# Side-chain substitutions in a nanobody modelled against YceD

The starting design was a 112-residue nanobody (VHH) that sat against two stretches of the target, the large ribosomal RNA subunit accumulation protein YceD from Pseudomonadota. All structures and binding outcomes described here were computed by a prediction model, and none was measured experimentally.

Target sequence: MSGGLPTSIDPIWLADQETHLSGTIPLKRMTRLVAGCRSDAGEASVDLQFRSEPNGERRSVRGRIEASVETTCERCLESMTLPLVAEIDMVIVTPEQVSVMDEHEDLLVAEGPMVLSELAENELILAMPMIPMHPLDKCPASELLKEQGIEKEKGQDGAKAESPFAKLAELKRSDR

Starting nanobody: EVQLVESGGGLVQAGGSLRLSCVASGILLEDISMAWYRQPPGNERDWVATIYDDYPRYADSVKGRFTVSRDNAKNTLYLQMNSLEPEDTATYYCWDMVNNIWGQGTLVTVSS

Residues are numbered sequentially along each chain, without an antibody numbering scheme.

The first stretch lay near the target's N-terminus. The nanobody's CDR3 ran alongside target Thr7 and Ser8, with backbone hydrogen bonds from Met97 and Val98. In CDR2, Tyr52 and Arg57 engaged target Asp10, while Tyr52, Tyr55 and Arg57 covered the helical target residues Ile12 and Trp13.

The second stretch was the target loop from Glu111 to Val115. Framework Trp47 lay across it, and Tyr37, Thr50, Trp95 and Met97 of the nanobody also gathered around its Pro113. Nanobody Asp60 sat close to the like-charged target Glu111.

Each trial was made from, and compared with, the best design up to that point, called the incumbent. Substituted positions always belong to the nanobody.

## 1. Positions 59 and 100

Alanine 59 was changed to lysine and asparagine 100 to aspartate, and predicted affinity rose sharply. In CDR2, Ala59 had only grazed target Glu111, whereas the long, positively charged lysine formed a salt bridge with it. The close approach of nanobody Asp60 to that glutamate also disappeared. In CDR3, Asn100 had rested against target Thr7, but Asp100 made no steady contact.

Better charge pairing at Glu111 was the likeliest explanation, although neither substitution was tested alone. Both were carried forward in the new incumbent.

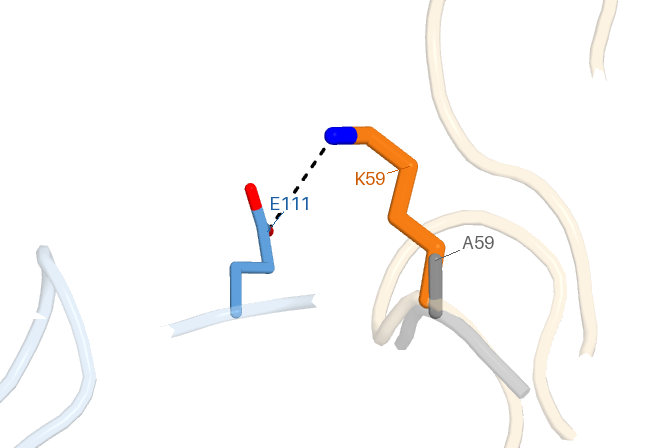
Alanine 59 to lysine beside target Glu111, with the old side chain in gray, the new one in orange and the target in blue. Each close-up shows one of several predicted models, with close polar atoms joined by dashes; only those that persist from model to model count as bonds in the text.

## 2. Positions 52, 55, 57 and 97

Changing tyrosine 52 to histidine, tyrosine 55 to phenylalanine, arginine 57 to tyrosine and methionine 97 to isoleucine gave a large predicted loss. His52 kept the hydrogen bond to target Asp10, and both it and Phe55 still lay against target Trp13.

Tyr57 gave up the arginine's salt bridge to Asp10 and its hydrogen bond to the target Glu111 backbone. In a shifted pose, it instead met target Ile12 and Trp13 and hydrogen-bonded to Asp16. The branched Ile97 scarcely reached target Pro113, which methionine had contacted. These altered contacts at 57 and 97 may have caused the loss, and the incumbent was retained.

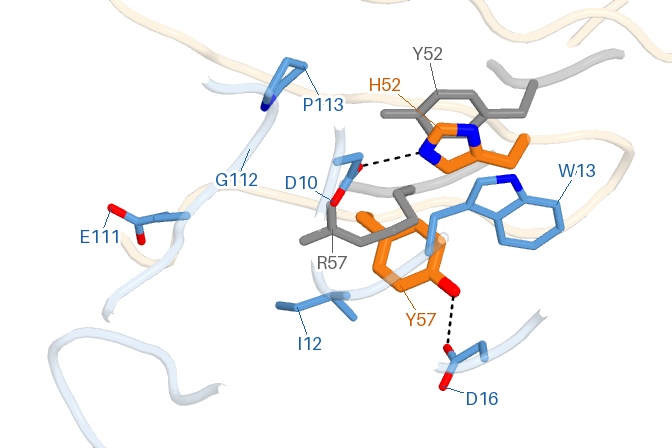
Arginine 57 to tyrosine and tyrosine 52 to histidine, with target Asp10, Ile12, Trp13, Asp16 and Glu111.

## 3. Positions 52, 55, 57 and 59

Tyrosine 52 to asparagine, tyrosine 55 to leucine, arginine 57 to asparagine and lysine 59 to glycine together left predicted binding greatly reduced. The model could not place the variant with confidence, so its contacts were unknown. The set removed two rings from target Trp13 and the positive partners of target Asp10 and Glu111, which plausibly left CDR2 with little hold. It was discarded.

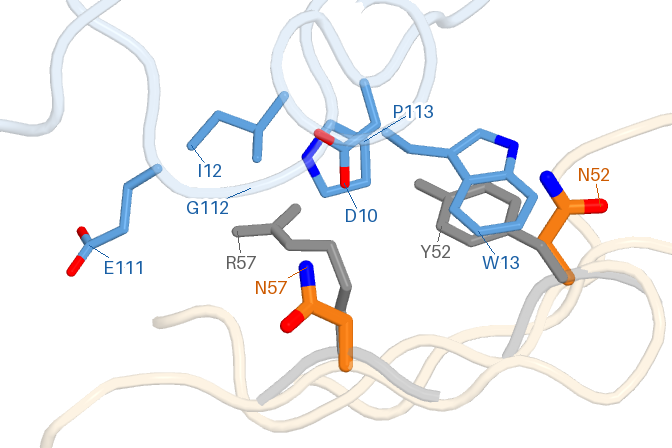
Arginine 57 and tyrosine 52 each to asparagine, overlaid on the incumbent's pose near target Asp10, Ile12, Trp13 and Glu111.

## 4. Position 57

With arginine 57 to tyrosine as the only substitution, predicted affinity was much lower. No reliable pose emerged. Arginine had combined a flexible chain against target Ile12 with a charged tip serving both target Asp10 and the Glu111 backbone. A rigid, neutral ring could not form the salt bridge and may have fitted the space poorly. This substitution was thus sufficient for a large predicted loss without the others of trial 2, and Arg57 stayed.

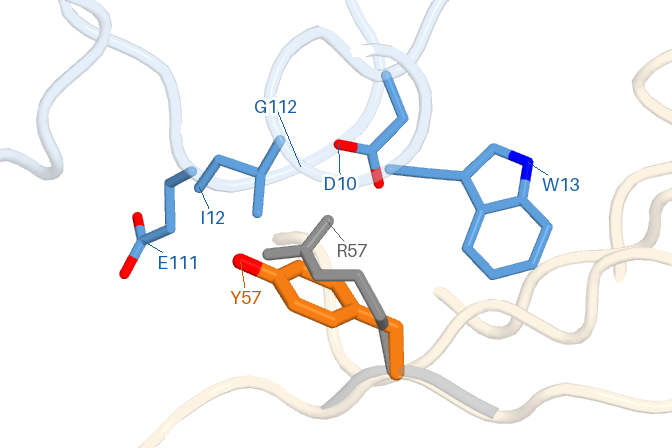
Arginine 57 to tyrosine, superposed on the incumbent's pose with target Asp10, Ile12, Trp13 and Glu111.

## 5. Positions 50, 52, 57 and 59

Threonine 50 became glutamine, tyrosine 52 and arginine 57 became leucine, and lysine 59 became methionine. Predicted affinity fell steeply. The variant's placement was uncertain. Thr50 had made only marginal contact with target Pro113, but the other three residues had supplied polar partners for target Asp10 and Glu111. Nonpolar replacements probably suited those carboxylates badly, and the incumbent stood.

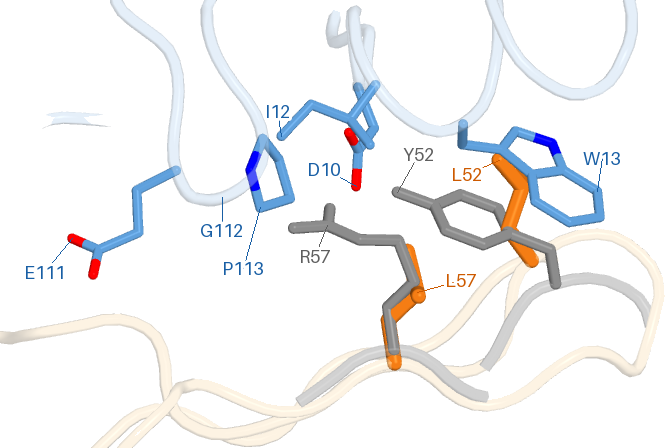
Arginine 57 and tyrosine 52 each to leucine, placed on the incumbent's pose beside target Asp10, Ile12, Trp13 and Glu111.

## 6. Positions 52 and 57

After tyrosine 52 to histidine and arginine 57 to alanine, predicted binding was essentially unchanged. His52 preserved the tyrosine's hydrogen bond to target Asp10 and its ring contacts with Asp10 and Trp13. Ala57 had no lasting contact, and nanobody Asp60 newly touched target Glu96.

The arginine's salt bridge was therefore dispensable in this combination, which the contacts did not fully explain. The result suggested that the tyrosine in trial 4 had done harm beyond removing a charge. Neither substitution was adopted.

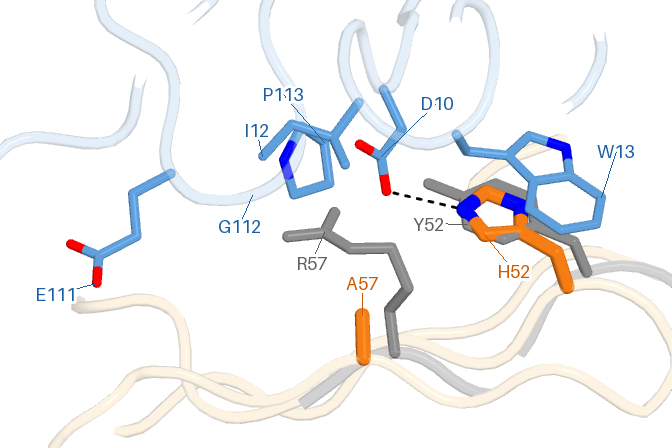
Tyrosine 52 to histidine and arginine 57 to alanine, with target Asp10, Ile12, Trp13 and Glu111.

## 7. Positions 52, 55, 57 and 97

A large predicted loss followed tyrosine 52 to lysine, tyrosine 55 to arginine, arginine 57 to glycine and methionine 97 to proline. The model found no convincing arrangement for the pair. Charged chains replaced the rings that had covered target Trp13. Proline, which lacks a backbone NH, may also have disturbed CDR3 where Met97 had met target Pro113. The set was not kept.

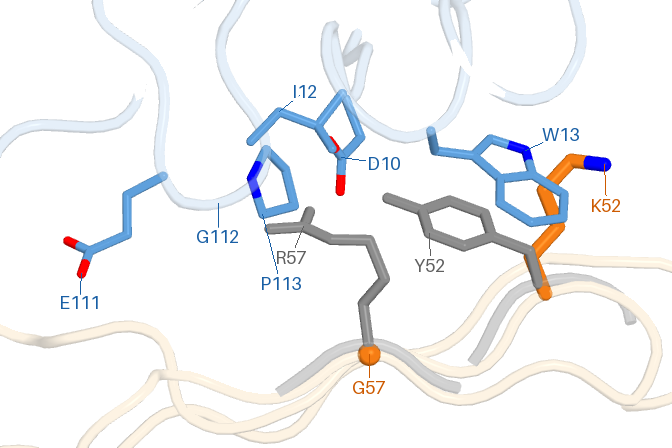
Tyrosine 52 to lysine and arginine 57 to glycine, overlaid on the incumbent's pose with target Asp10, Ile12 and Trp13.

## 8. Positions 52 and 57

Tyrosine 52 was changed to asparagine and arginine 57 to lysine, and predicted affinity was far lower. The pose was left unresolved. Lysine retained the positive charge but lacked the broad guanidinium group that had reached both target Asp10 and the Glu111 backbone, while asparagine offered no ring to target Trp13. Keeping the charge was evidently not enough in this pairing, and the incumbent remained.

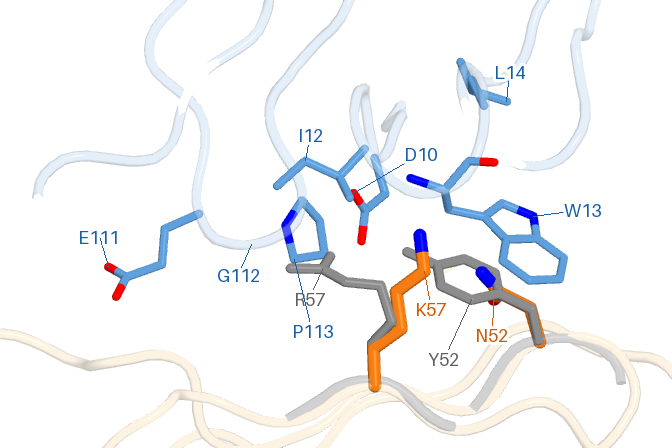
Arginine 57 to lysine and tyrosine 52 to asparagine, superposed on the incumbent's pose near target Asp10, Trp13 and Glu111.

## 9. Positions 52 and 57

Tyrosine 52 to leucine with arginine 57 to methionine reduced predicted binding markedly. No dependable pose was obtained. Both side chains could in principle have suited target Ile12 and Trp13, but neither could donate a hydrogen bond to target Asp10. Surrounding that charge with nonpolar groups was a possible cause, and the pair was dropped.

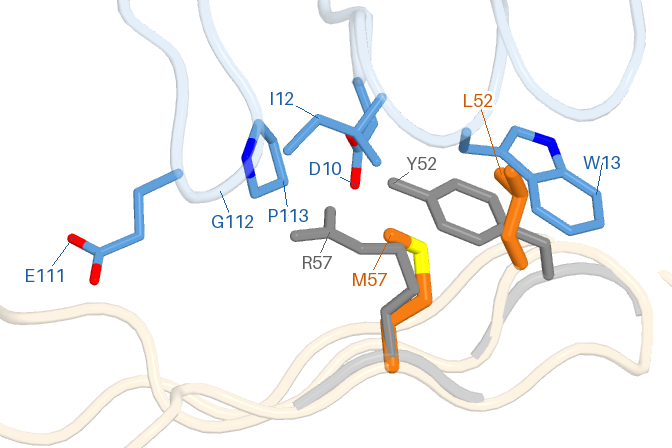
Arginine 57 to methionine and tyrosine 52 to leucine, placed on the incumbent's pose with target Asp10, Ile12 and Trp13.

## 10. Positions 52 and 57

When tyrosine 52 became serine and arginine 57 became glycine, predicted affinity fell a long way. The model did not settle on a binding mode. Unlike trial 6, this variant shortened both side chains drastically, probably leaving too little to engage target Asp10, Ile12 and Trp13. The incumbent was retained.

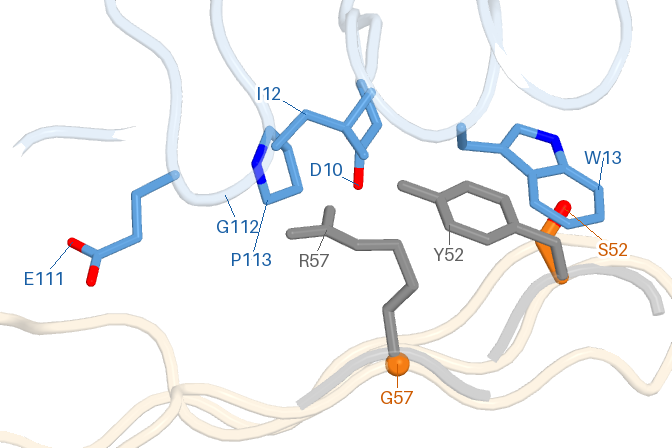
Tyrosine 52 to serine and arginine 57 to glycine, overlaid on the incumbent's pose beside target Asp10, Ile12 and Trp13.

## 11. Positions 57, 59, 95 and 97

This trial combined arginine 57 to methionine, lysine 59 to asparagine, tryptophan 95 to arginine and methionine 97 to lysine, at a large predicted loss. The complex could not be modelled confidently. Positive charge was withdrawn from target Asp10 and Glu111 and introduced where Trp95 and Met97 had lain against the nonpolar target Pro113. Either mismatch could have contributed, and none of the substitutions was kept.

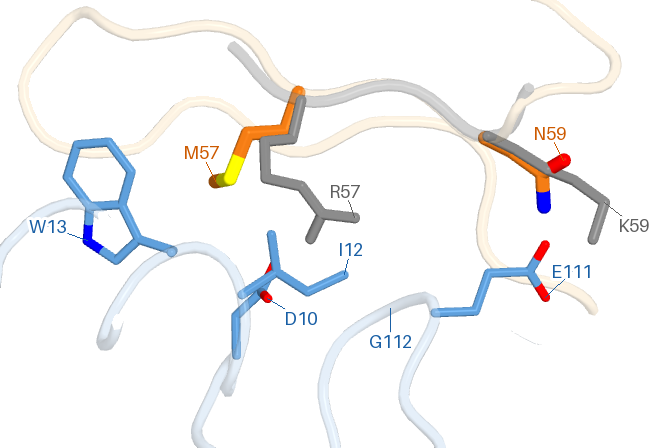
Arginine 57 to methionine and lysine 59 to asparagine, superposed on the incumbent's pose with target Asp10, Ile12 and Glu111.

## 12. Positions 32 and 52

Isoleucine 32 was changed to aspartate and tyrosine 52 to lysine. Predicted affinity was substantially lower, and the pose was doubtful. Ile32, in CDR1, had made no steady target contact, so any effect there may have been indirect, through the loop's shape. Lysine might have paired with target Asp10, but it replaced the ring against target Trp13 and added a charge close to nanobody Arg57. The two effects could not be separated, and the incumbent stood.

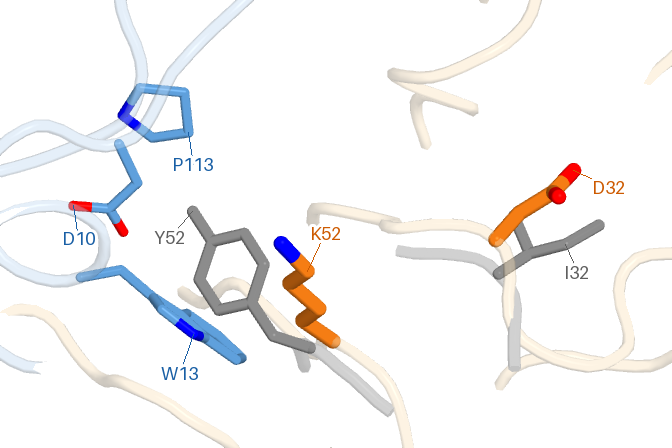
Tyrosine 52 to lysine and isoleucine 32 to aspartate, with target Asp10, Trp13 and Pro113.

## 13. Positions 50, 52, 57 and 59

Threonine 50 to serine, tyrosine 52 to leucine, arginine 57 to threonine and lysine 59 to glutamine left predicted binding heavily reduced. No trustworthy placement resulted. Neutral polar residues could not reproduce the salt bridges to target Asp10 and Glu111, and leucine could not replace the tyrosine's hydrogen bond. These combined losses were a likely cause, and the variant was set aside.

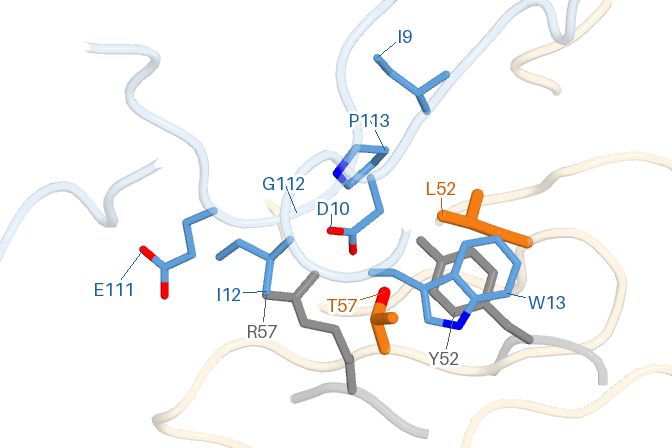
Arginine 57 to threonine and tyrosine 52 to leucine, with target Asp10, Ile12, Trp13 and Glu111.

## 14. Positions 50, 52, 57 and 95

Threonine 50 was changed to isoleucine, tyrosine 52 to tryptophan, arginine 57 to asparagine and tryptophan 95 to glutamine, and predicted affinity fell sharply. The variant had no well-defined pose. Extra bulk at 50 and 52 may have crowded target Asp10 and Trp13, while the salt bridge from 57 and the ring against target Pro113 were both removed. The incumbent was kept.

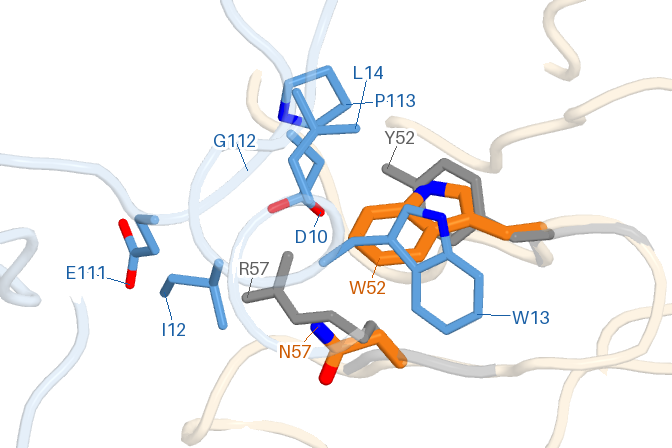
Tyrosine 52 to tryptophan and arginine 57 to asparagine, overlaid on the incumbent's pose near target Asp10, Ile12 and Trp13.

## 15. Position 52

Tyrosine 52 to glycine, made alone, produced a large predicted gain. Glycine gave up the tyrosine's contacts with target Asp10 and only brushed target Trp13, but the pose shifted. Nanobody Thr50 now lay against Asp10 and hydrogen-bonded to it, and nanobody Tyr37 came against target Pro113. Arg57 lost its packing against Asp10 but kept the salt bridge, and an unfavorable approach of nanobody Asp60 to target Glu96 disappeared.

The ring, despite its own contacts, had apparently obstructed a better seating. Unlike the serine variant of trial 10, this one still had Arg57. It became the incumbent.

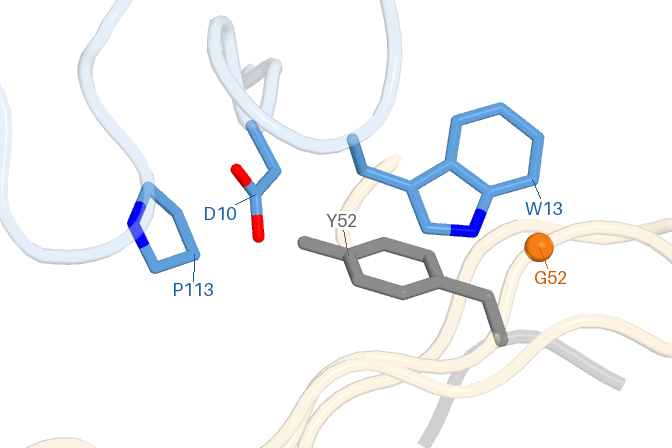
Tyrosine 52 to glycine, with target Asp10, Trp13 and Pro113.

## 16. Positions 50, 59, 95 and 100

With threonine 50 to lysine, lysine 59 to isoleucine, tryptophan 95 to phenylalanine and aspartate 100 to glycine, predicted affinity was much lower. The model could not position this variant reliably. Lysine was complementary in charge to target Asp10 but may have been too long for the place Thr50 occupied. Isoleucine removed the salt bridge to target Glu111.

In the incumbent, Trp95 had contacted target Ser8 and Pro113, and Asp100 had come to rest against target Thr7, so smaller residues there may also have mattered. The set was discarded.

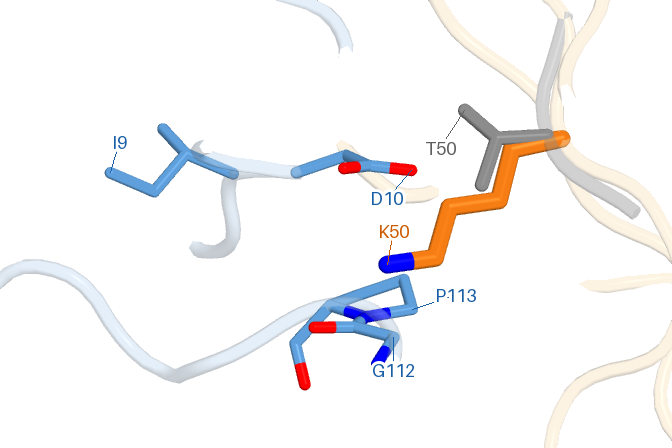
Threonine 50 to lysine, superposed on the incumbent's pose with target Ile9, Asp10, Gly112 and Pro113.

## 17. Positions 33, 53, 95 and 98

Serine 33 to proline, aspartate 53 to glycine, tryptophan 95 to methionine and valine 98 to asparagine improved predicted binding. Position 33 had no steady target contact before or after, and position 53 remained at the fringe of target Trp13. Met95 only skimmed target Ser8, where tryptophan had lain against both Ser8 and Pro113.

Asn98 kept the valine's backbone hydrogen bonds with target Met1 and Thr7 but lost its contact with Pro6. Nanobody Asp100 gained a hydrogen bond to target Ser8. That bond or altered loop shapes may have helped, but the contacts did not clearly explain the gain. All four substitutions were carried forward.

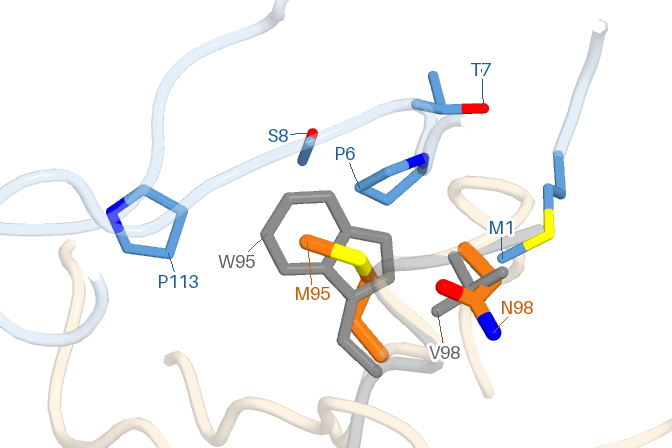
Valine 98 to asparagine and tryptophan 95 to methionine, with target Met1, Pro6, Thr7, Ser8 and Pro113.

## The resulting design

The variant from trial 17 was the best overall, with a confidently modelled interface and far higher predicted affinity than the start. It carried Lys59 and Asp100 from trial 1, Gly52 from trial 15, and Pro33, Gly53, Met95 and Asn98 from trial 17.

Final nanobody: EVQLVESGGGLVQAGGSLRLSCVASGILLEDIPMAWYRQPPGNERDWVATIGGDYPRYKDSVKGRFTVSRDNAKNTLYLQMNSLEPEDTATYYCMDMNNDIWGQGTLVTVSS

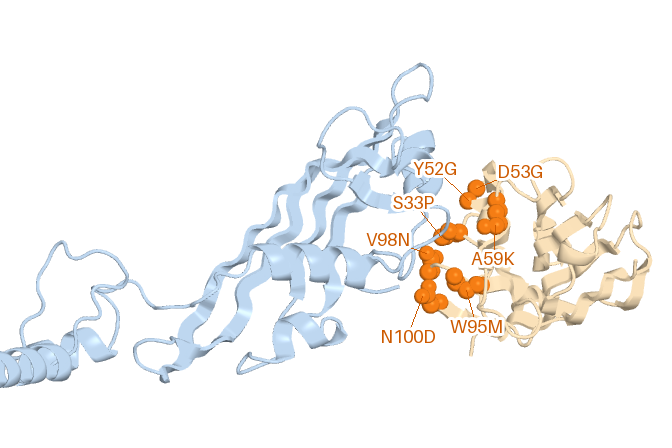
The whole final complex, with the target in pale blue, the nanobody in pale orange and side chains that differ from the start as orange spheres.

## What the predictions favor

The predictions favor complementary partners for the target's two acidic residues at this site. Target Asp10 was served by nanobody Arg57 and the small hydroxyl-bearing Thr50, and target Glu111 by Lys59. Glycine was preferred at nanobody position 52, where making room appeared to matter more than direct contact.

The target's nonpolar surfaces were matched by aromatic or flexible hydrophobic side chains. Nanobody Tyr55 lay against target Trp13 and Gln17, while Tyr37, Trp47 and Met97 surrounded target Pro113, although none of these was tested alone. CDR3 residues 97 to 100 held target Met1, Thr7 and Ser8 largely through hydrogen bonds involving backbone atoms, so the loop's shape probably mattered more than a large ring at 95.

The predictions argue against tyrosine at nanobody position 57 and against replacing 52 and 57 together, for which only the histidine and alanine pair was tolerated. Every variant that gave up Lys59 or placed charge or proline at 97 also showed a large predicted loss, though always alongside other substitutions.